The target is a DUF222 domain-containing protein from Actinomycetes.

Target sequence: MSRSEGRPTLVRATDAAAGLKSGTWESVHALAVLAMVSRDSSVLERAHTTAAGLKPGTWESVVALARLAEAEQDLGSIA

Starting antibody Fv, with VH and VL each numbered sequentially: VH: QVQLQQSGAELVRPGTSVKVSCKASGYTFTLLNMEWIKQRPGQGLEWIGVISPKNGKTNYNEKFRVKATLTADKSSSTAYMQLSSLTSDDSAVYFCARESYDYWGQGTLVTVSA VL: DIVMTQAAPSVPVTPGESVSISCRSSKSLLDSNGYADLFWFLQRPGQSPQVLIYRVSLRASGVPDRFSGSGSGTAFTLRISRVEAEDVGVYYCMQSYESPRTFGSGTRLEIK

In silico complex, binder last:
């Protein structure tokens, strides 16, 4: 309770991510964006795992996978 | 369940080379970069460099560009660091750590002794 | 290279009290989104470093909430409330904003 009030927005976003459902394109998209902003490899791992449950052949899954690919590239930058 | 298991301690002579391994388990090896860090006794931490297991690309701290060579083997999920032309300054504990530094290997002591 | 400065090589503390450890960077660590790429690690005797805080203020998984981080683009603080015996070790800050990644020299937390 008190830890979420007055806390930075990124901390609040990280806490809120606990409620994301697996296997949905919304969750993959949200986790990919969070991974990039937080630079958190465990969030990227969760996004990657969540993506395994996406239905193939939907435009939503394509968009979510593209964001995940972007996150993988961004966190994987060696520069 | 994520684990980075490093090879054992090395006692080596000056002018030789040594290769330290870091075997990853519990996650997709090619998903995350692997970092290497040096710690001399009683001193702080120095970043050596990073390797992408996905494509083998590397970025080195200029201080270590000639000293260290980073490689990765996807088939064994193992990252390697080779140190060449060893001197006493290379005596240290060497760590691997995966990207974001949330998991570290246990460290490999390298001792360079005449 | 970005120099990370931890001015205090050691900090004594009485168990149950709070302590702050400071770190300063020679250059702003803010990325294009306004977030700083700053880590805090604890290395207990004989162990590998353990991440406590990333992105200035995010606690790593399993890290007690008595550890907190704060700071700006060049000045950062790790606060440990209700210090326990298990908190003994050396605390390092590190920047991952640019290559090479660089660590502070460490601050040893000592129980007095």
């Amino acid at each position: 309770m008190s830890r979420s009030e007055g806390r930075p927005t990124l901390v609040r976003a990280t806490d809120a991510a606990a409620g994301l459902k697996s296997g949905t394109w919304e969750s993959v998209h949200a986790l990919a964006v969070l991974a990039m902003v937080s630079r958190d490899s465990s969030v990227l791992e969760r996004a990657h795992t969540t993506a395994a449950g996406l239905k193939p052949g939907t435009w939503e899954s394509v968009v979510a996978l593209a964001r995940l690919a972007e996150a993988e590239q961004d966190l994987g930058s060696i520069a | 369940q994520v684990q980075l298991q490093q090879s054992g301690a090395e006692l080596v002579r000056p002018g030789t080379s040594v290769k330290v391994s870091c075997k990853a388990s519990g996650y997709t090896f090619t998903l995350l970069n692997m970092e290497w860090i040096k710690q001399r006794p009683g001193q702080g931490l120095e970043w050596i460099g990073v390797i992408s297991p996905k494509n083998g690309k590397t970025n080195y701290n200029e201080k270590f560009r000639v000293k260290a060579t980073l490689t990765a083997d996807k088939s064994s999920s193992t990252a390697y660091m080779q140190l060449s032309s060893l001197t006493s300054d290379d005596s240290a504990v060497y760590f691997c750590a995966r990207e974001s530094y949330d998991y570290w290997g246990q460290g490999t002591l390298v001792t360079v002794s005449a | 290279d970005i120099v990370m400065t931890q001015a205090a090589p050691s900090v004594p503390v009485t168990p149950g009290e709070s302590v702050s450890i400071s770190c300063r960077s020679s250059k702003s660590l803010l990325d294009s989104n306004g977030y700083a790429d700053l880590f805090w690690f604890l290395q207990r005797p004989g162990q590998s470093p353990q991440v406590l805080i990333y992105r200035v203020s995010l606690r790593a998984s399993g890290v007690p909430d008595r550890f907190s981080g704060s700071g700006s683009g060049t000045a950062f603080t790790l606060r440990i409330s209700r210090v326990e015996a298990e908190d003994v070790g050396v605390y390092y800050c590190m920047q991952s904003y640019e290559s090479p990644r660089t660590f502070g020299s460490g601050t040893r937390l000592e129980i007095k």

Every structure and binding outcome here is a prediction from computer modelling, not a measurement.

What happens when VH L31→G removes a side chain from CDR-H1?

Prediction: Computed binding goes down. The leucine rests against the target's L44, E45, H48 and E72, all in helices. Glycine has no side chain to cover that surface, which probably explains the loss, although the variant cannot be placed on the target with confidence.

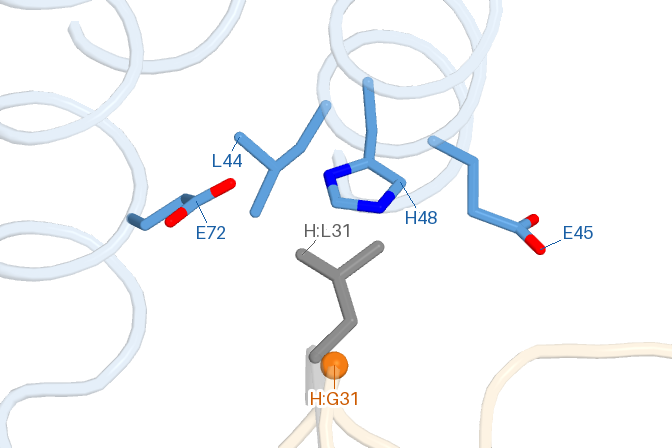
VH L31→G is overlaid on the earlier pose near target L44, E45, H48 and E72, with the old side chain gray, the new one orange and target residues blue. Throughout, dashed lines are the polar contacts of just the one model drawn; the discussion ignores those that don't recur across predictions.

In the framework beside CDR-L2, what does VL Y54→R do?

Prediction: The modelled interaction gets weaker. Tyrosine both lies against the target's D40 and hydrogen-bonds to it. Arginine might seem a natural partner for aspartate, but no reliable binding arrangement emerges. The ring's fit may matter more than an opposite charge.

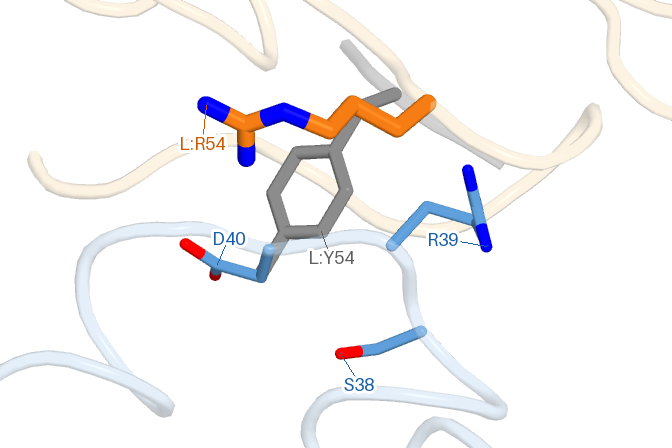
VL Y54→R is shown with target S38, R39 and D40.

How does VH K57→I, in CDR-H2, affect binding?

Prediction: The variant is a poorer predicted binder. The lysine only grazes the target's I78, and the isoleucine variant's position on the target is uncertain. Losing so faint a contact does not explain the result.

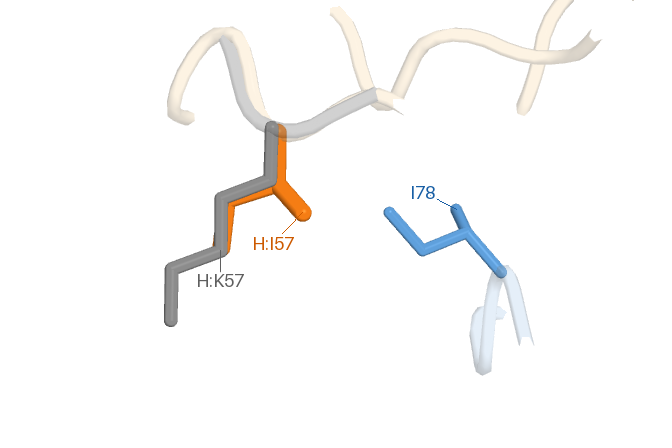
VH K57→I is overlaid on the earlier pose beside target I78.

What comes of placing a ring in CDR-L1 with VL N33→Y?

Prediction: Computed binding goes up sharply, and this variant becomes the running best. Asparagine has no lasting contact with the target, whereas tyrosine reaches the target's helical M36 and V37. Covering these hydrophobic side chains with a broad ring probably outweighs the contact that VL R55 loses with target L10.

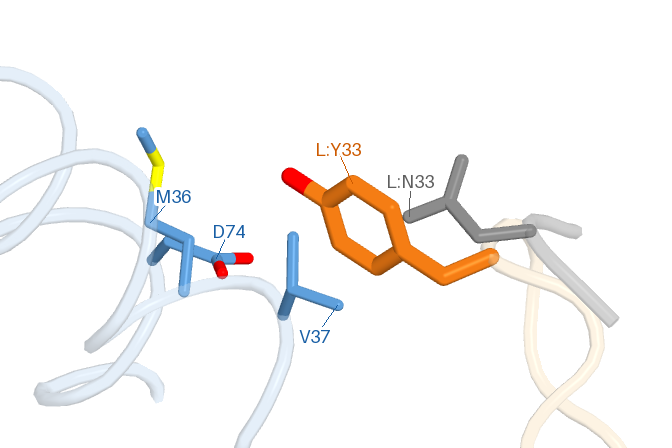
VL N33→Y is shown with target M36, V37 and D74.

With VL Y33 in place, how does VL D37→Y fare in the same loop?

Prediction: It is predicted to be very damaging. The aspartate forms a salt bridge with R39 in a target loop, and tyrosine cannot supply the negative charge. That loss is a likely cause, though the model gives no dependable picture of the new complex.

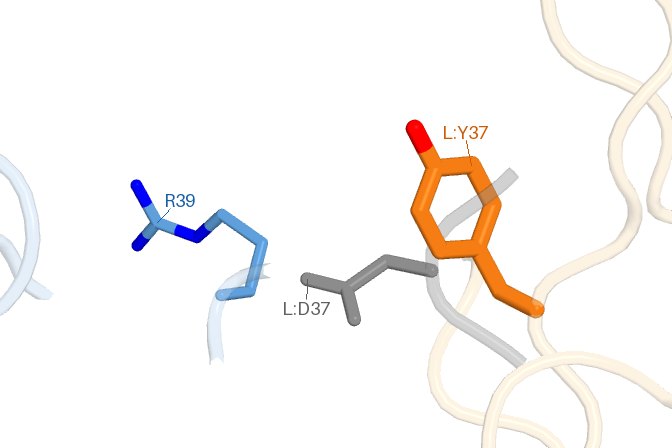
VL D37→Y is shown with target R39.

What about VL Y35→P, also in CDR-L1?

Prediction: The modelled interaction gets much weaker, and how the variant would sit is unclear. Tyrosine covers the target's hydrophobic L10 and V37. Proline has far less reach and restricts the backbone, so it may both uncover this patch and reshape the loop.

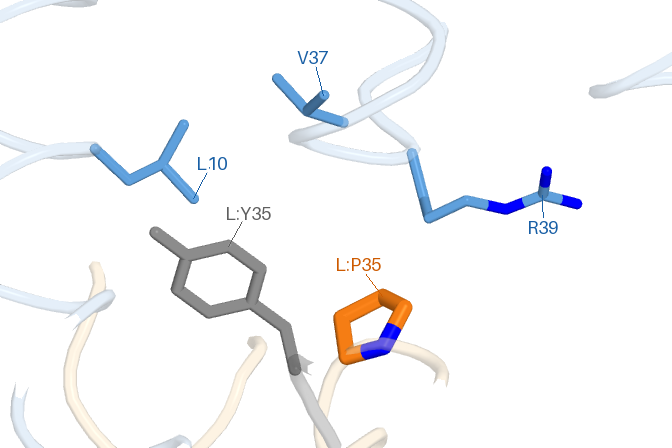
VL Y35→P is shown with target L10, V37 and R39.

Over in CDR-L2, what is the effect of VL S57→F?

Prediction: The change is predicted to boost binding and is carried forward. Serine just brushes the target's V11, while phenylalanine spreads across target P8, L10 and V11, a nonpolar surface suited to an aromatic ring. VL R55 also no longer sits close to the like charge of target R39, which may help.

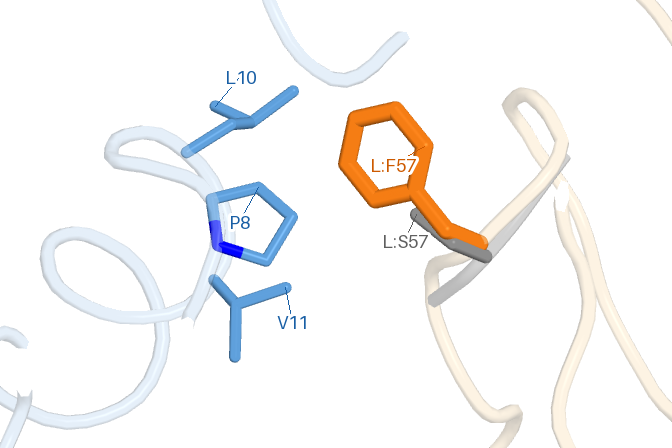
VL S57→F is shown with target P8, L10 and V11.

How does the running best respond to VL R101→L in CDR-L3?

Prediction: Computed binding falls. Arginine hydrogen-bonds to the backbone of the target's last residue, A79, whereas leucine finds no stable contact. VH N59 also loses its hydrogen bond to the backbone of target I78. VH N33 gains contact with that isoleucine and VH E99 bonds to the backbone of target G76, but these additions apparently do not compensate.

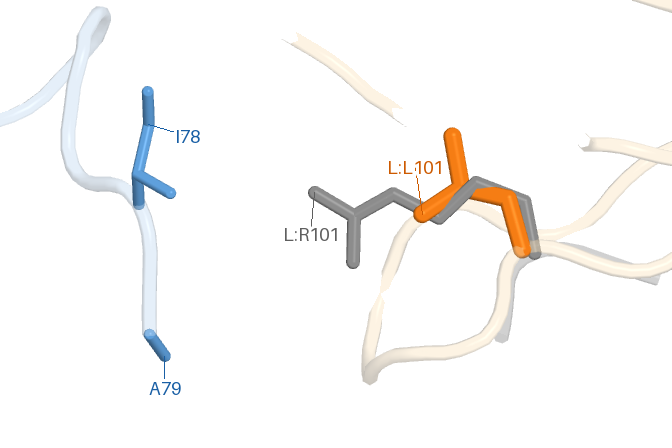
VL R101→L is shown with target I78 and A79.

What does the same substitution do in CDR-L2, as VL R55→L?

Prediction: It is predicted to diminish binding greatly. Arginine donates a hydrogen bond to the backbone of target V37 and lies along target S38 and R39. Leucine retains only the contact with S38. The site seems to need arginine's length and polar tip, even with the target's own arginine nearby.

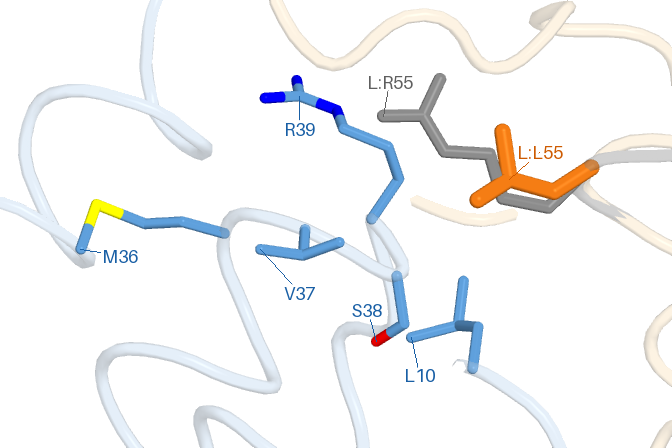
VL R55→L is shown with target L10, M36, V37, S38 and R39.

Turning to CDR-H3, what follows from VH E99→L?

Prediction: This is a better predicted binder, and it takes over as the running best. Both residues touch the target's L75 and hydrogen-bond through their own backbone to target S41. That bond needs no particular side chain, and the unchanged contacts leave the gain unexplained.

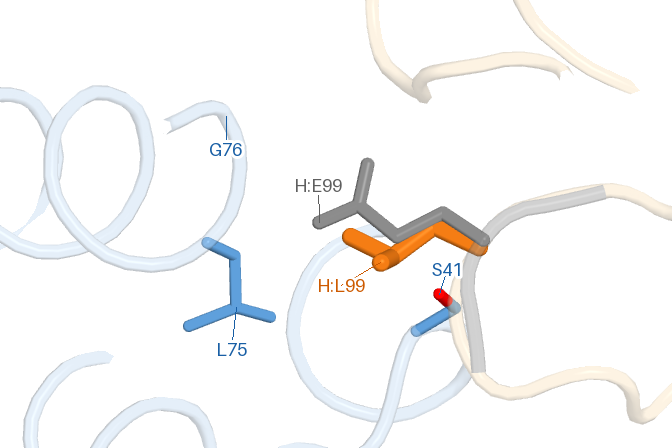
VH E99→L is shown with target S41, L75 and G76.

What happens when VH L32→K brings a positive charge into CDR-H1?

Prediction: Computed binding goes down. Leucine sits against the target's S41 and E45. Lysine keeps those contacts and adds a hydrogen bond to S41 and a salt bridge to E45, while neighbouring VH L31 loses touch with target E72. That loss, or the cost of drawing a charge out of water, may outweigh the new bonds.

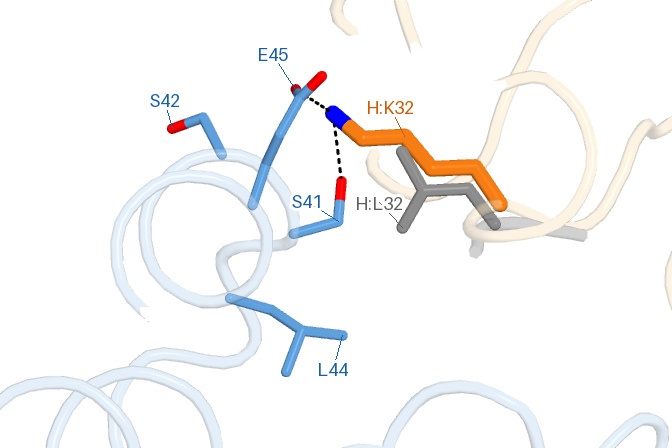
VH L32→K is shown with target S41, S42, L44 and E45.

What is the effect of VL S99→A in CDR-L3?

Prediction: The change is predicted to be tolerated, with binding about the same, and the running best keeps its serine. Either small residue only skims the target's A79, so the hydroxyl appears to contribute little.

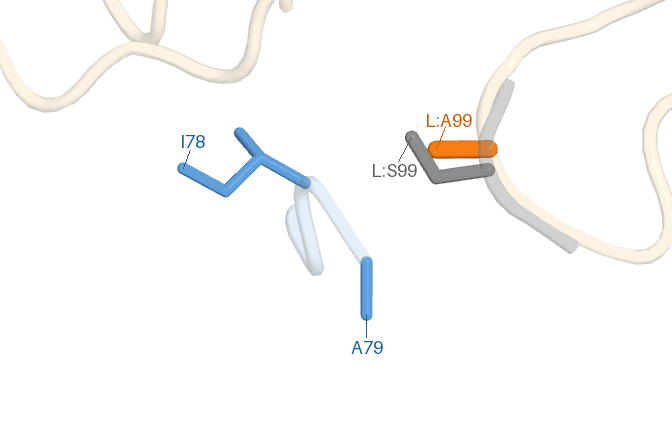
VL S99→A is shown with target I78 and A79.

How does VH N33→Y play out in CDR-H1?

Prediction: The variant is a far poorer predicted binder. Like asparagine, tyrosine touches target G76 and hydrogen-bonds to its backbone, and it also reaches target I78. VH S100 gains contacts too, but VL R101 loses its bond to the backbone of target A79. The larger ring may disturb the target's tail, though the contacts do not clearly account for so large a drop.

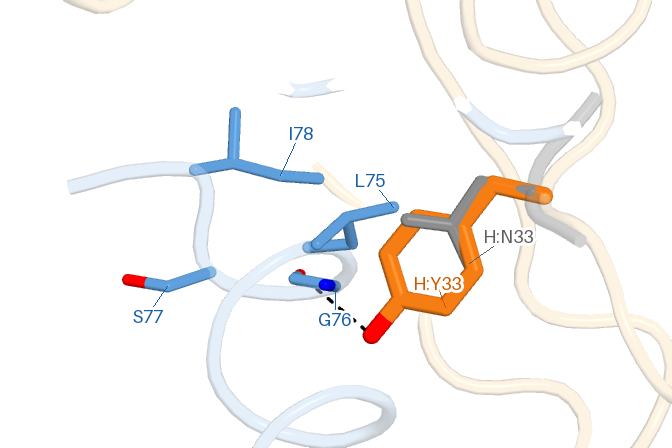
VH N33→Y is shown with target L75, G76, S77 and I78.

Back in CDR-L1, what does VL D31→F bring?

Prediction: Computed binding drops steeply. Both side chains make only glancing contact with target R39, so the cause may be indirect. VL Y33 loses target M36 and VL F57 loses target L10, while VL Y35 and VL R55 make new contacts with L10. The phenylalanine seems to unsettle the rings added earlier, and removing a negative charge near R39 may add to the cost.

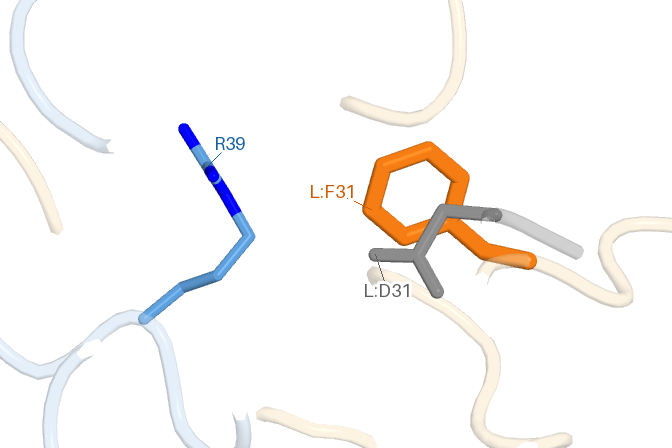
VL D31→F is shown with target R39.

What if the charge in CDR-H2 is reversed with VH K57→E?

Prediction: The modelled interaction is essentially unchanged, and the lysine stays. Glutamate, like lysine, scarcely reaches target I78. Taken with the isoleucine round, this suggests a peripheral position that prefers a polar side chain of either charge.

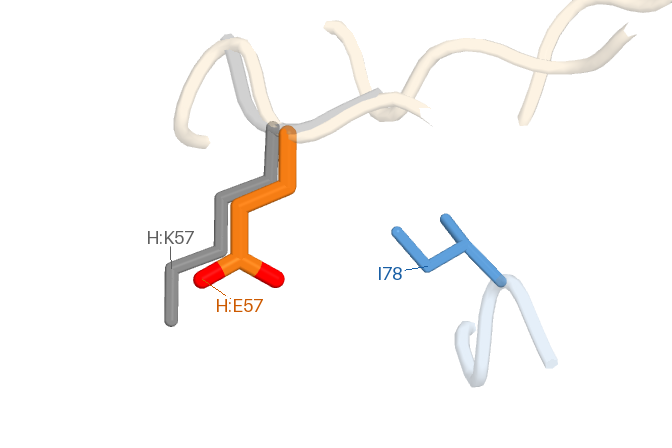
VH K57→E is shown with target I78.

How does CDR-H3 take VH S100→W?

Prediction: The change is predicted to be damaging. Serine hydrogen-bonds to both the backbone and the side chain of target S41. Tryptophan trades these bonds for contact with target R39, D40 and L75. R39 gains a salt bridge with VL D31 but also comes close to the positive VL R55. A small, well-placed hydroxyl seems to be worth more here than extra surface.

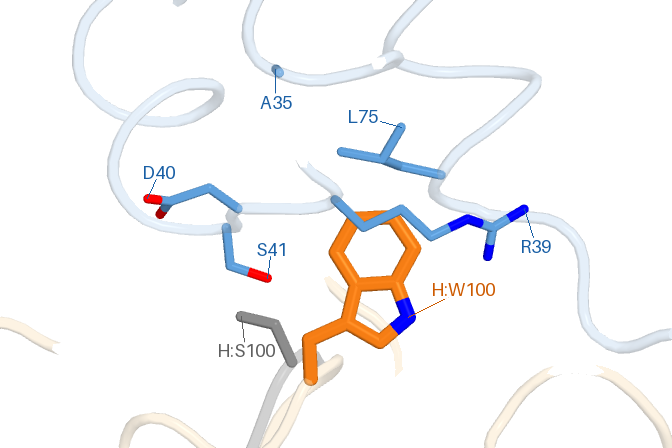
VH S100→W is shown with target A35, R39, D40, S41 and L75.

One position earlier, what does VH L99→D do?

Prediction: Computed binding holds about level, and leucine remains in the running best. Aspartate keeps the backbone hydrogen bond to target S41 but no longer touches target L75, and VH S100 rearranges its bonding to S41. Since aspartate does about as well as leucine, the earlier gain over glutamate cannot simply be credited to removing charge or adding hydrophobic contact.

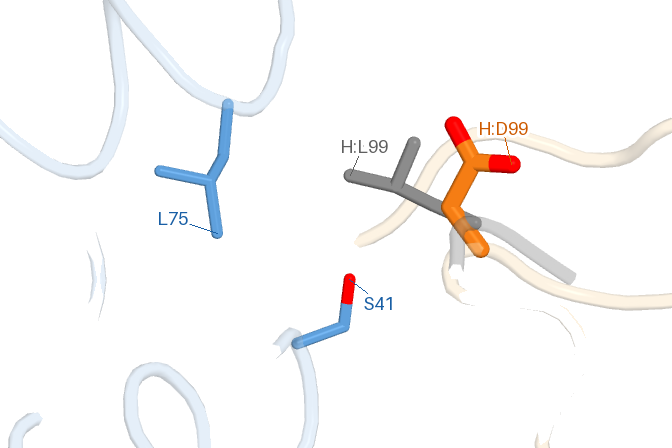
VH L99→D is shown with target S41 and L75.

The overall best design carries VL N33→Y/VL S57→F/VH E99→L. It is a far better predicted binder than the start, and its interface is modelled with confidence.

Final sequence: VH: QVQLQQSGAELVRPGTSVKVSCKASGYTFTLLNMEWIKQRPGQGLEWIGVISPKNGKTNYNEKFRVKATLTADKSSSTAYMQLSSLTSDDSAVYFCARLSYDYWGQGTLVTVSA VL: DIVMTQAAPSVPVTPGESVSISCRSSKSLLDSYGYADLFWFLQRPGQSPQVLIYRVFLRASGVPDRFSGSGSGTAFTLRISRVEAEDVGVYYCMQSYESPRTFGSGTRLEIK

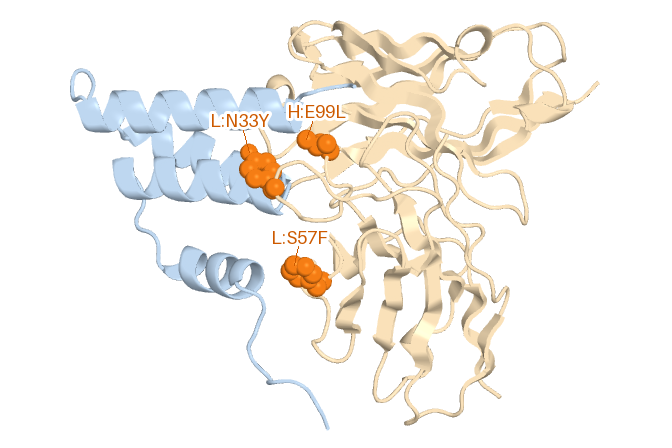
The whole final complex is shown with the target pale blue, the binder pale orange and the changed side chains as orange spheres.

So what does this target want from a binder? The predictions favor aromatic cover for its nonpolar P8, L10, V11, M36 and V37, supplied by VL Y33, Y35 and F57 alongside VL L58. On its helical face around L44 and E45, they favor leucines at VH 31 and 32, with VH R98 providing the salt bridge to E45.

From target V37 to S41, the predictions favor specific polar partners: VL R55 for the backbone of V37, acidic VL D37 for R39, VL Y54 for D40 and small VH S100 for S41. The target's tail is held through its backbone, at G76 by VH N33, at I78 by VH N59 and at A79 by VL R101. There is some latitude at VH 99 (leucine or aspartate), VH 57 (lysine or glutamate) and VL 99 (serine or alanine).

The modelling argues against bulky rings at VH 33, VH 100, VL 31 and VL 37, leucine in place of VL R55 or R101, and isoleucine at VH 57. It also disfavors glycine at VH 31, proline at VL 35, and a positive charge at VH 32 or VL 54, despite the acidic target residues nearby. Added bulk is favored where it reaches a nonpolar patch and leaves the surrounding hydrogen bonds intact.